# Side-chain swaps in an antibody Fv against C15orf40

The target was chromosome LG6 open reading frame, human C15orf40, from Bilateria.

Target sequence (residues written without a prefix): MPRKQKEVKTPDSGPVTRDKTGSVSITVHAKPGSKHSSITDVSSQAVGVSIAAPPTDGEANTELVRYLAEVLELKKSQISLDKGSRSRDKVIKVDSSLDPEEVLKRLRQAAS

Starting Fv (heavy chain H: and light chain L:, each numbered sequentially): VH: EVQLVESGGGLIQPGGSLRLSCAASGLIVRFNKISWVRQAPGKGLEWVSVISIIGNTYYADSVKGRFTISRDNSKNTLYLQMNSLRAEDTAVYYCARSYLGKVSWGQGTLVTVSS VL: DIQMTQSPSSLSASVGDRVTITCQASQDIDGELNWYQQKPGKAPKLLIYDASKLHTGVPSRFSGSGSGTDFTFTISSLQPEDIATYYCQQSESLAWTFGQGTRLEIK

Predicted starting complex, target first:
């Protein structure tokens, strides 16, 4: 997605939604082994994240959580890996008062 | 290797303005939360300001409304615009970046505010 | 605002002594605490990060411990080159705060 394009909010679609419990979830496509952690893309399907950690699952997952906490300005304890521990396609749960629109906004700000 | 190099310090009269620069290499300013910290002569360390990854800015109460942190991502450089300077702003100013708990520091640039 | 209270403010000890400096946070900072050594005219030098982790190249006589609000920095056997001012620093919040410093001198 071009970084100038703004995503129009749609119910129950896009990379940031509410899950069955009402918690905010982020669908992430991860790329470990990068020099720098960054949001590479925010598409209708997923948030692309380069991860500055080796491709070993434990290290990459820890850095992903740390980095997203920095982007969202939340504590690491508020960010958890819900699904995809051994996969590049991950679901991240966000425990905060932020709604999906605000989470998406911050992710896009980190991408630009 | 991360390097942070501050510049732009000097002698200025009270009420004056200066802009400090922090040129970074070995890290990308846009992808990092980077802070200014100062130390008055013979005194301890005082946090001044930070710019977050998403571009939000935060300031110590002692400088709020007078100082502005910014970055120029194309130049990989952080700035601190200091206006309405006071004698108590006299200090060495450092830029600093935390990564994985470790903080990297520049060498500092001296600002002296004196009549 | 997280206040960092560092003790003592100054300390004099002999070579070979065990030196202990404490730092207390006004609220829970988990393990988000660093220790620095600073010599005159120099930037702070990181010694300990995340409360207890030794930074690369730092001698093993330096150590740190603690979590929550109470933290301790120790030099197990003081050396002449350890003359410096030492600072603790919390990084739990975006607005870092530092202890007031401990000036360490050799008798």
């Amino acid at each position: 997605m071009p970084r100038k394009q703004k995503e129009v909010k749609t119910p129950d679609s896009g990379p940031v939604t509410r899950d069955k419990t009402g918690s905010v979830s982020i669908t992430v496509h991860a790329k470990p082994g990068s020099k720098h952690s960054s949001i590479t893309d925010v598409s209708s399907q997923a948030v692309g994240v380069s991860i500055a950690a080796p491709p070993t699952d434990g290290e990459a997952n820890t850095e992903l959580v740390r980095y997203l906490a920095e982007v969202l300005e939340l504590k690491k304890s508020q960010i958890s890996l819900d699904k995809g521990s051994r996969s590049r396609d991950k679901v991240i749960k966000v425990d905060s008062s932020l709604d999906p629109e605000e989470v998406l906004k911050r992710l896009r700000q980190a991408a630009s | 290797e991360v390097q942070l190099v501050e510049s732009g310090g000097g002698l200025i009269q009270p009420g004056g303005s200066l802009r400090l620069s922090c040129a970074a290499s070995g890290l990308i300013v846009r992808f990092n939360k980077i802070s200014w910290v100062r130390q008055a002569p013979g005194k301890g360390l005082e946090w001044v300001s930070v710019i977050s990854i998403i571009g939000n800015t935060y300031y110590a109460d002692s400088v709020k409304g007078r100082f502005t942190i910014s970055r120029d991502n194309s130049k990989n450089t952080l700035y601190l615009q200091m206006n309405s300077l006071r004698a108590e702003d006299t200090a060495v100013y450092y830029c600093a970046r935390s990564y994985l708990g470790k903080v990297s520091w520049g060498q500092g640039t001296l600002v002296t505010v004196s009549s | 605002d997280i206040q960092m209270t560092q003790s003592p403010s100054s300390l004099s000890a002999s070579v070979g002594d065990r030196v202990t400096i404490t730092c207390q946070a006004s609220q829970d900072i988990d393990g988000e605490l660093n220790w620095y050594q600073q010599k005159p005219g120099k930037a702070p030098k990181l010694l300990i990060y995340d409360a207890s982790k030794l930074h690369t190249g730092v001698p093993s006589r330096f150590s740190g411990s603690g979590s929550g609000t109470d933290f301790t920095f120790t030099i197990s056997s003081l050396q002449p080159e350890d003359i410096a001012t030492y600072y603790c620093q919390q990084s739990e919040s975006l607005a870092w705060t530092f202890g007031q410093g401990t000036r360490l001198e050799i008798k």

All structures and binding effects described here came from computation rather than experiment.

Mutant 1. H:F31H + H:S52T made the Fv more likely to bind, by the model, than the starting design. In CDR-H1, histidine kept phenylalanine's packing on S38 but lost H36. In CDR-H2, threonine preserved serine's hydrogen bond to E73 while adding a methyl group. H:I53 gained packing on E70 and H:L100 on R66, although H:Y58 lost its packing on E73. Neither swap could be credited alone, and the pair became the reference.

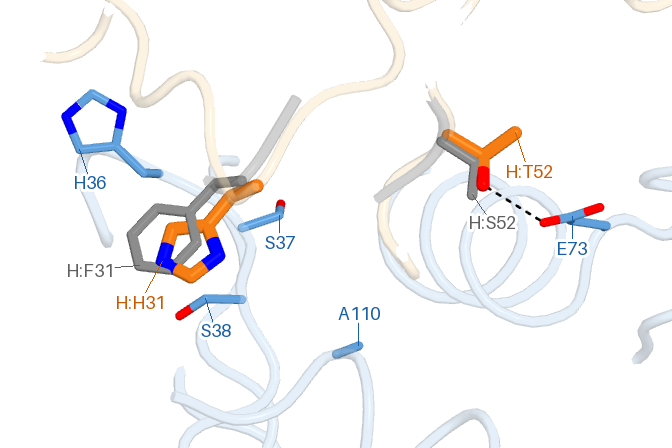
H:F31H + H:S52T near H36, S38 and E73, with old side chains in gray, new ones in orange and target residues in blue. Here and below, any dashes link polar atoms that lie close in one sampled model; a bond that most other predictions lack is treated as absent in the text.

Mutant 2. With H:I54V + H:N56W + H:Y99F, binding became far less likely in the model, which found no reliable pose. In the reference, H:I54 lay against V71, E73, R106, Q109 and A110, H:N56 hydrogen-bonded to E73, and H:Y99 in CDR-H3 bonded to the A52 backbone. A shorter valine, a bulky tryptophan or the missing hydroxyl could each have contributed. The swaps were discarded.

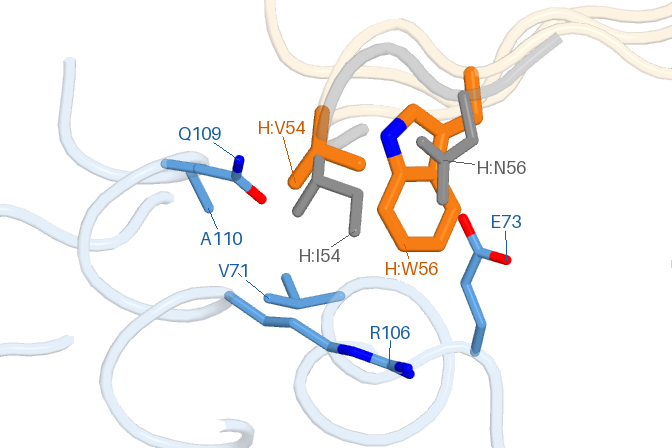
H:I54V + H:N56W beside V71, E73, R106, Q109 and A110.

Mutant 3. H:T52R lowered the predicted likelihood of binding. Arginine formed a salt bridge with E70 and still lay against E73, but threonine's hydrogen bond to E73 disappeared. A short hydroxyl side chain apparently suited this loop glutamate better than a long, positively charged one, and threonine stayed.

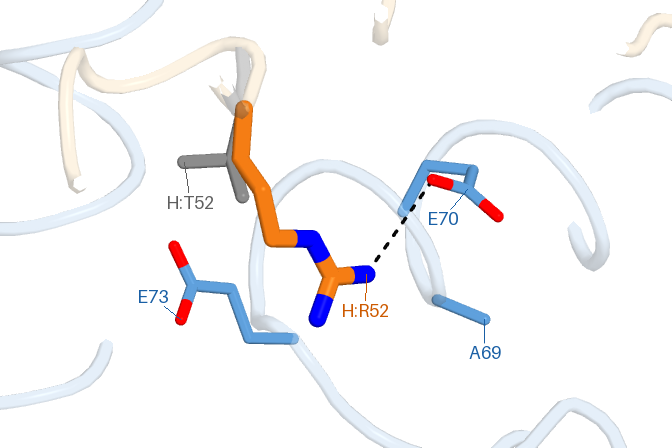
H:T52R with A69, E70 and E73.

Mutant 4. H:S98T left the Fv about as likely to bind, by the model. This CDR-H3 serine had only grazed E70, and threonine made no lasting contact. Elsewhere, H:R30 gained a hydrogen bond to S112 and H:L100 shifted from R66 to E63, while H:Y99 lost its packing on R66. These changes seemed to balance, and the reference stood.

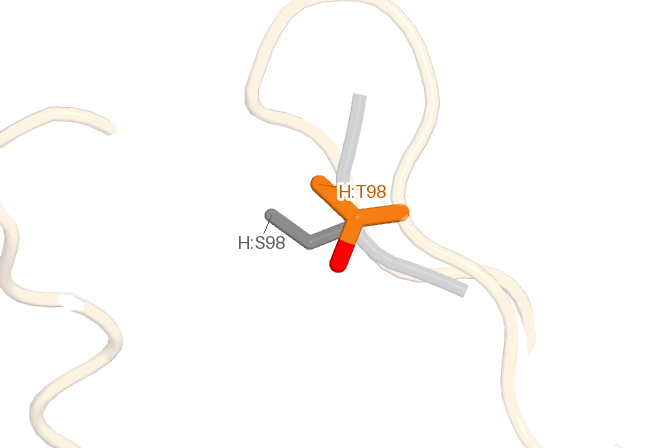
H:S98T, with no target residue close enough to be drawn.

Mutant 5. The model rated H:I28R + H:Y99N less likely to bind. H:I28 in CDR-H1 had rested on H36, while H:Y99 had bonded to the A52 backbone and covered E63 and R66. Neither replacement held a steady contact, and the salt bridge from L:E92 to K75 also vanished. Exchanging two good packing groups for more polar ones probably cost contact surface. Neither swap was kept.

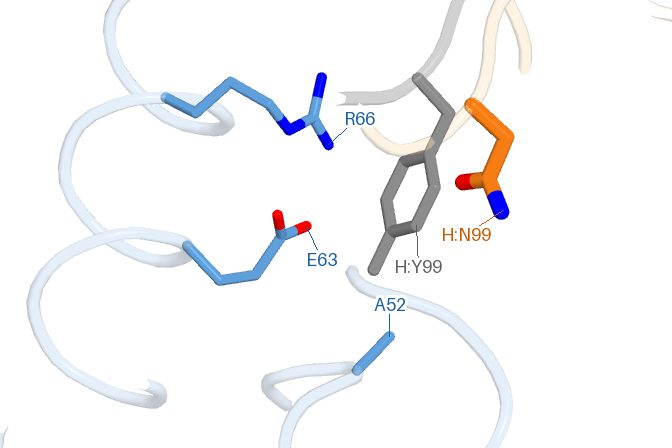
H:Y99N near A52, E63 and R66.

Mutant 6. H:L100Q, in CDR-H3, was more likely to bind, by the model. Leucine had simply packed on R66. Glutamine retained that contact and added a hydrogen bond to E63, while H:Y58 regained its packing on E73. An amide likely suited this charged helix face because it could donate a bond that leucine could not. This mutant became the reference.

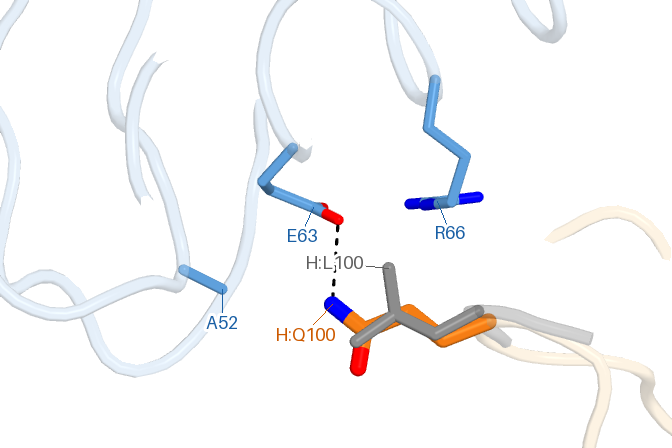
H:L100Q beside A52, E63 and R66.

Mutant 7. H:H31I + H:Y99F + L:S52D raised the modelled likelihood of binding. H:I31 packed on both H36 and S38, where histidine had reached only S38, and made a backbone hydrogen bond with Y67. H:Y99 had by now packed only on R66, whereas phenylalanine covered A52, E63 and R66. Position L:52 in CDR-L2 had no steady contact before or after. H:Q100 also gained packing on E63, and L:E92 on K75. Closer packing plausibly explained the gain, though no swap was isolated. All three entered the reference.

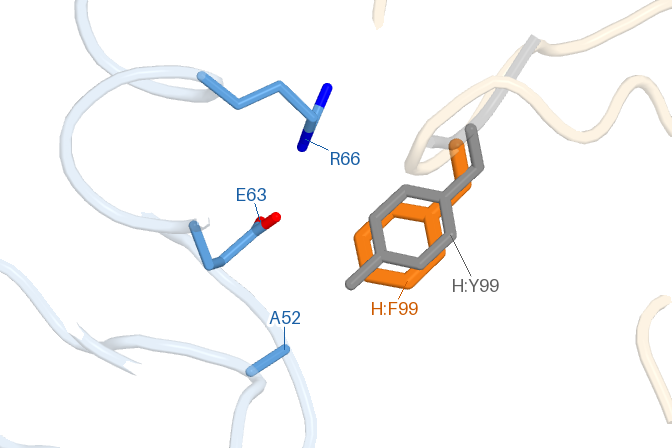
H:Y99F with A52, E63 and R66.

Mutant 8. Binding was far less likely, by the model, after H:N56G + H:F99M. Glycine lacked the amide that had bonded to E73, and flexible methionine merely brushed A52 where the ring had covered three residues. The H:I31 bond to Y67 was lost, as was packing by H:Q100 on R66 and by L:E92 on K75. The interface seemed to loosen at several points, and the pair was dropped.

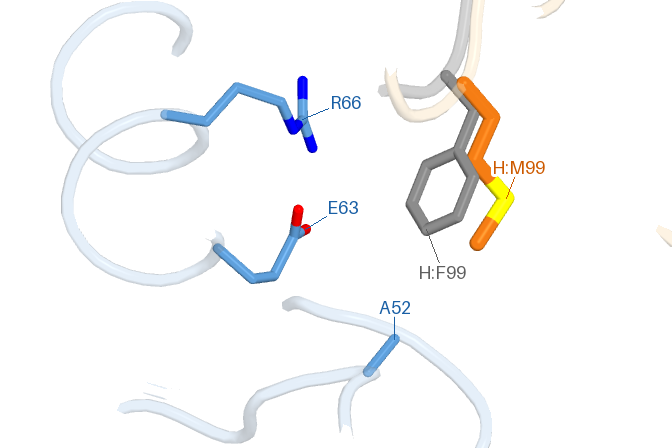
H:F99M near A52, E63 and R66.

Mutant 9. H:R30H made little difference to the predicted chance of binding. The CDR-H1 arginine had hydrogen-bonded to the Q109 backbone and packed on S112, whereas histidine only skimmed S112. These contacts near the end of the target chain therefore appeared dispensable. The reference kept arginine.

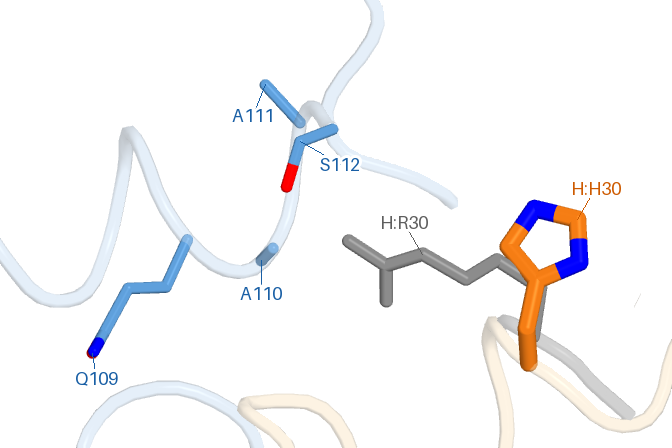
H:R30H beside Q109, A110, A111 and S112.

Mutant 10. H:N56A + H:F99Y was far less likely to bind, by the model. Alanine could not replace asparagine's hydrogen bond and scarcely reached E73. Tyrosine packed on R66 alone, giving up A52 and E63. Because earlier references had carried H:Y99, the missing amide was the stronger suspect, although tyrosine may have added to the cost. Both swaps were set aside.

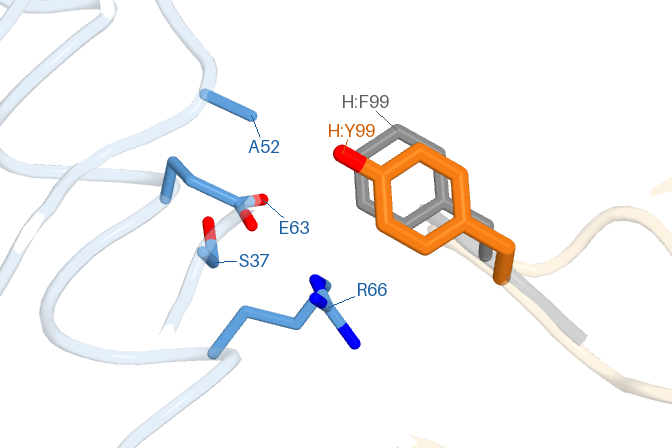
H:F99Y with S37, A52, E63 and R66.

Mutant 11. For H:R30K + H:K33H + L:E32W, the predicted likelihood of binding fell steeply, and no dependable pose emerged. The reference had salt bridges from H:K33 in CDR-H1 to E70 and from L:E32 in CDR-L1 to K76. Mostly neutral histidine and uncharged tryptophan were poor substitutes for those charges. Since position H:30 had tolerated histidine, losing one or both bridges was the likelier cause. The reference was unchanged.

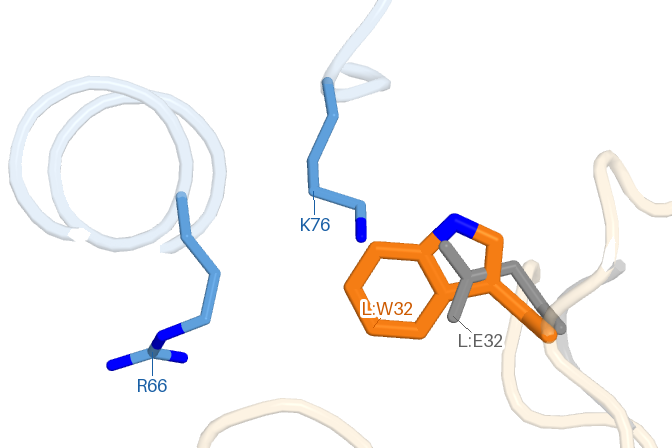
L:E32W near R66 and K76, with the mutant laid onto the reference pose.

Mutant 12. H:F99P + L:E32K left the Fv far less likely to bind, by the model, and its placement on the target was uncertain. Proline removed the ring that had covered A52, E63 and R66 and may have distorted CDR-H3. Lysine put a positive charge where glutamate had paired with K76, inviting repulsion. Either could have been responsible, and neither was retained.

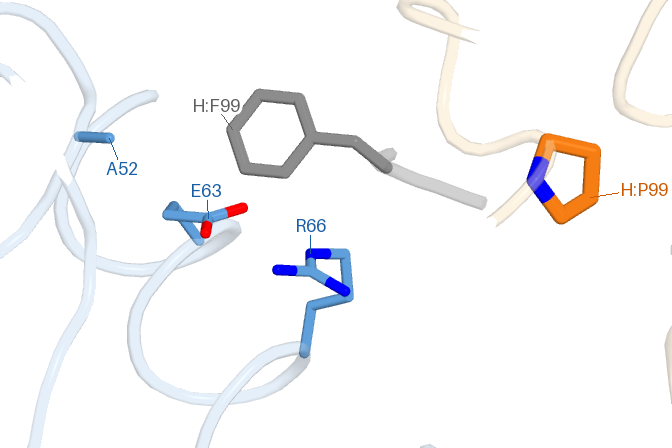
H:F99P near A52, E63 and R66, with the mutant laid onto the reference pose.

Mutant 13. The model judged H:G26A + H:R30H + H:Y58F less likely to bind. Position H:26 in CDR-H1 only grazed H36 with either residue, and H:H30 again gave up the Q109 bond, a loss tolerated in mutant 9. In CDR-H2, phenylalanine lacked the hydroxyl through which H:Y58 had bonded to E73, and L:E92 also lost its packing on K75. The hydroxyl offered the simplest explanation, though an effect of H:G26A was not excluded. The reference stood.

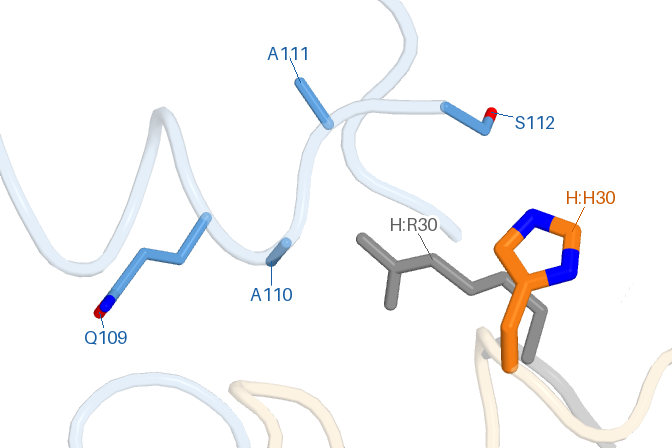
H:R30H with Q109, A110, A111 and S112.

Mutant 14. H:Y58V + H:F99Y reduced the modelled chance of binding. Valine lost both the bond and the packing with E73, and tyrosine made only glancing contacts with S37, A52, E63 and R66. L:E92 no longer packed on K75. Mutant 10 shared H:F99Y but fell further, suggesting that H:N56 mattered more than H:Y58. The pair was not adopted.

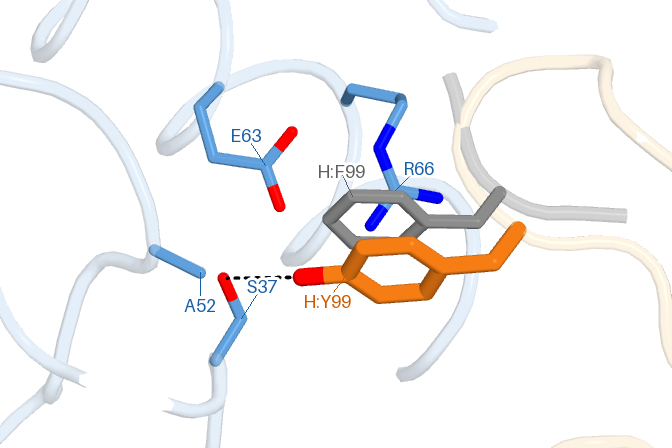
H:F99Y beside S37, A52, E63 and R66.

Mutant 15. With H:I31F, the Fv was about equally likely to bind, by the model. Phenylalanine kept the S38 packing and the backbone bond with Y67 but lost H36, while H:R30 gained packing on A110. The position seemed to accept either hydrophobic shape, and isoleucine remained.

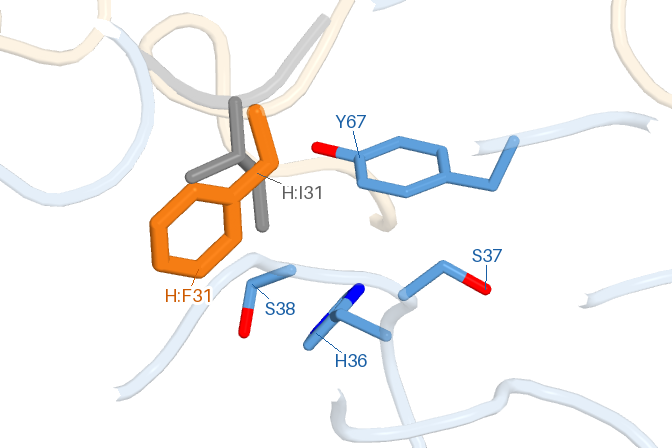
H:I31F with H36, S37, S38 and Y67.

The best design was mutant 7, which differed from the start by H:F31I + H:S52T + H:Y99F + H:L100Q + L:S52D. By the model it was far more likely to bind than the starting Fv, and its interface was predicted with confidence.

Final sequence: VH: EVQLVESGGGLIQPGGSLRLSCAASGLIVRINKISWVRQAPGKGLEWVSVITIIGNTYYADSVKGRFTISRDNSKNTLYLQMNSLRAEDTAVYYCARSFQGKVSWGQGTLVTVSS VL: DIQMTQSPSSLSASVGDRVTITCQASQDIDGELNWYQQKPGKAPKLLIYDADKLHTGVPSRFSGSGSGTDFTFTISSLQPEDIATYYCQQSESLAWTFGQGTRLEIK

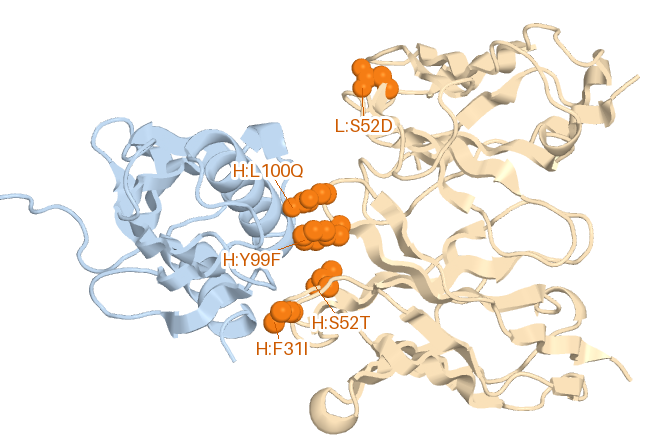
The whole final complex, with the target in pale blue, the Fv in pale orange and side chains that differ from the start as orange spheres.

The predictions favored a binder that surrounded E73 with hydrogen-bond donors: a short hydroxyl at H:52, an amide at H:56 and tyrosine at H:58. Beside these, H:I53 and H:I54 supplied hydrophobic packing around V71 and A110. The helix face at E63 and R66 was best met by phenylalanine at H:99 and glutamine at H:100, the latter being the one gain traced to a single swap. The favored designs also paired H:K33 with E70, L:E32 with K76 and L:E92 with K75, and placed hydrophobic side chains at H:28 and H:31 near H36 and S38. Positions H:30 and H:98 tolerated modest changes. The predictions argued against arginine at H:52 and, on evidence from combined swaps, against removing the donors around E73, giving up the ring at H:99, or neutralizing or reversing the charges facing E70 and K76.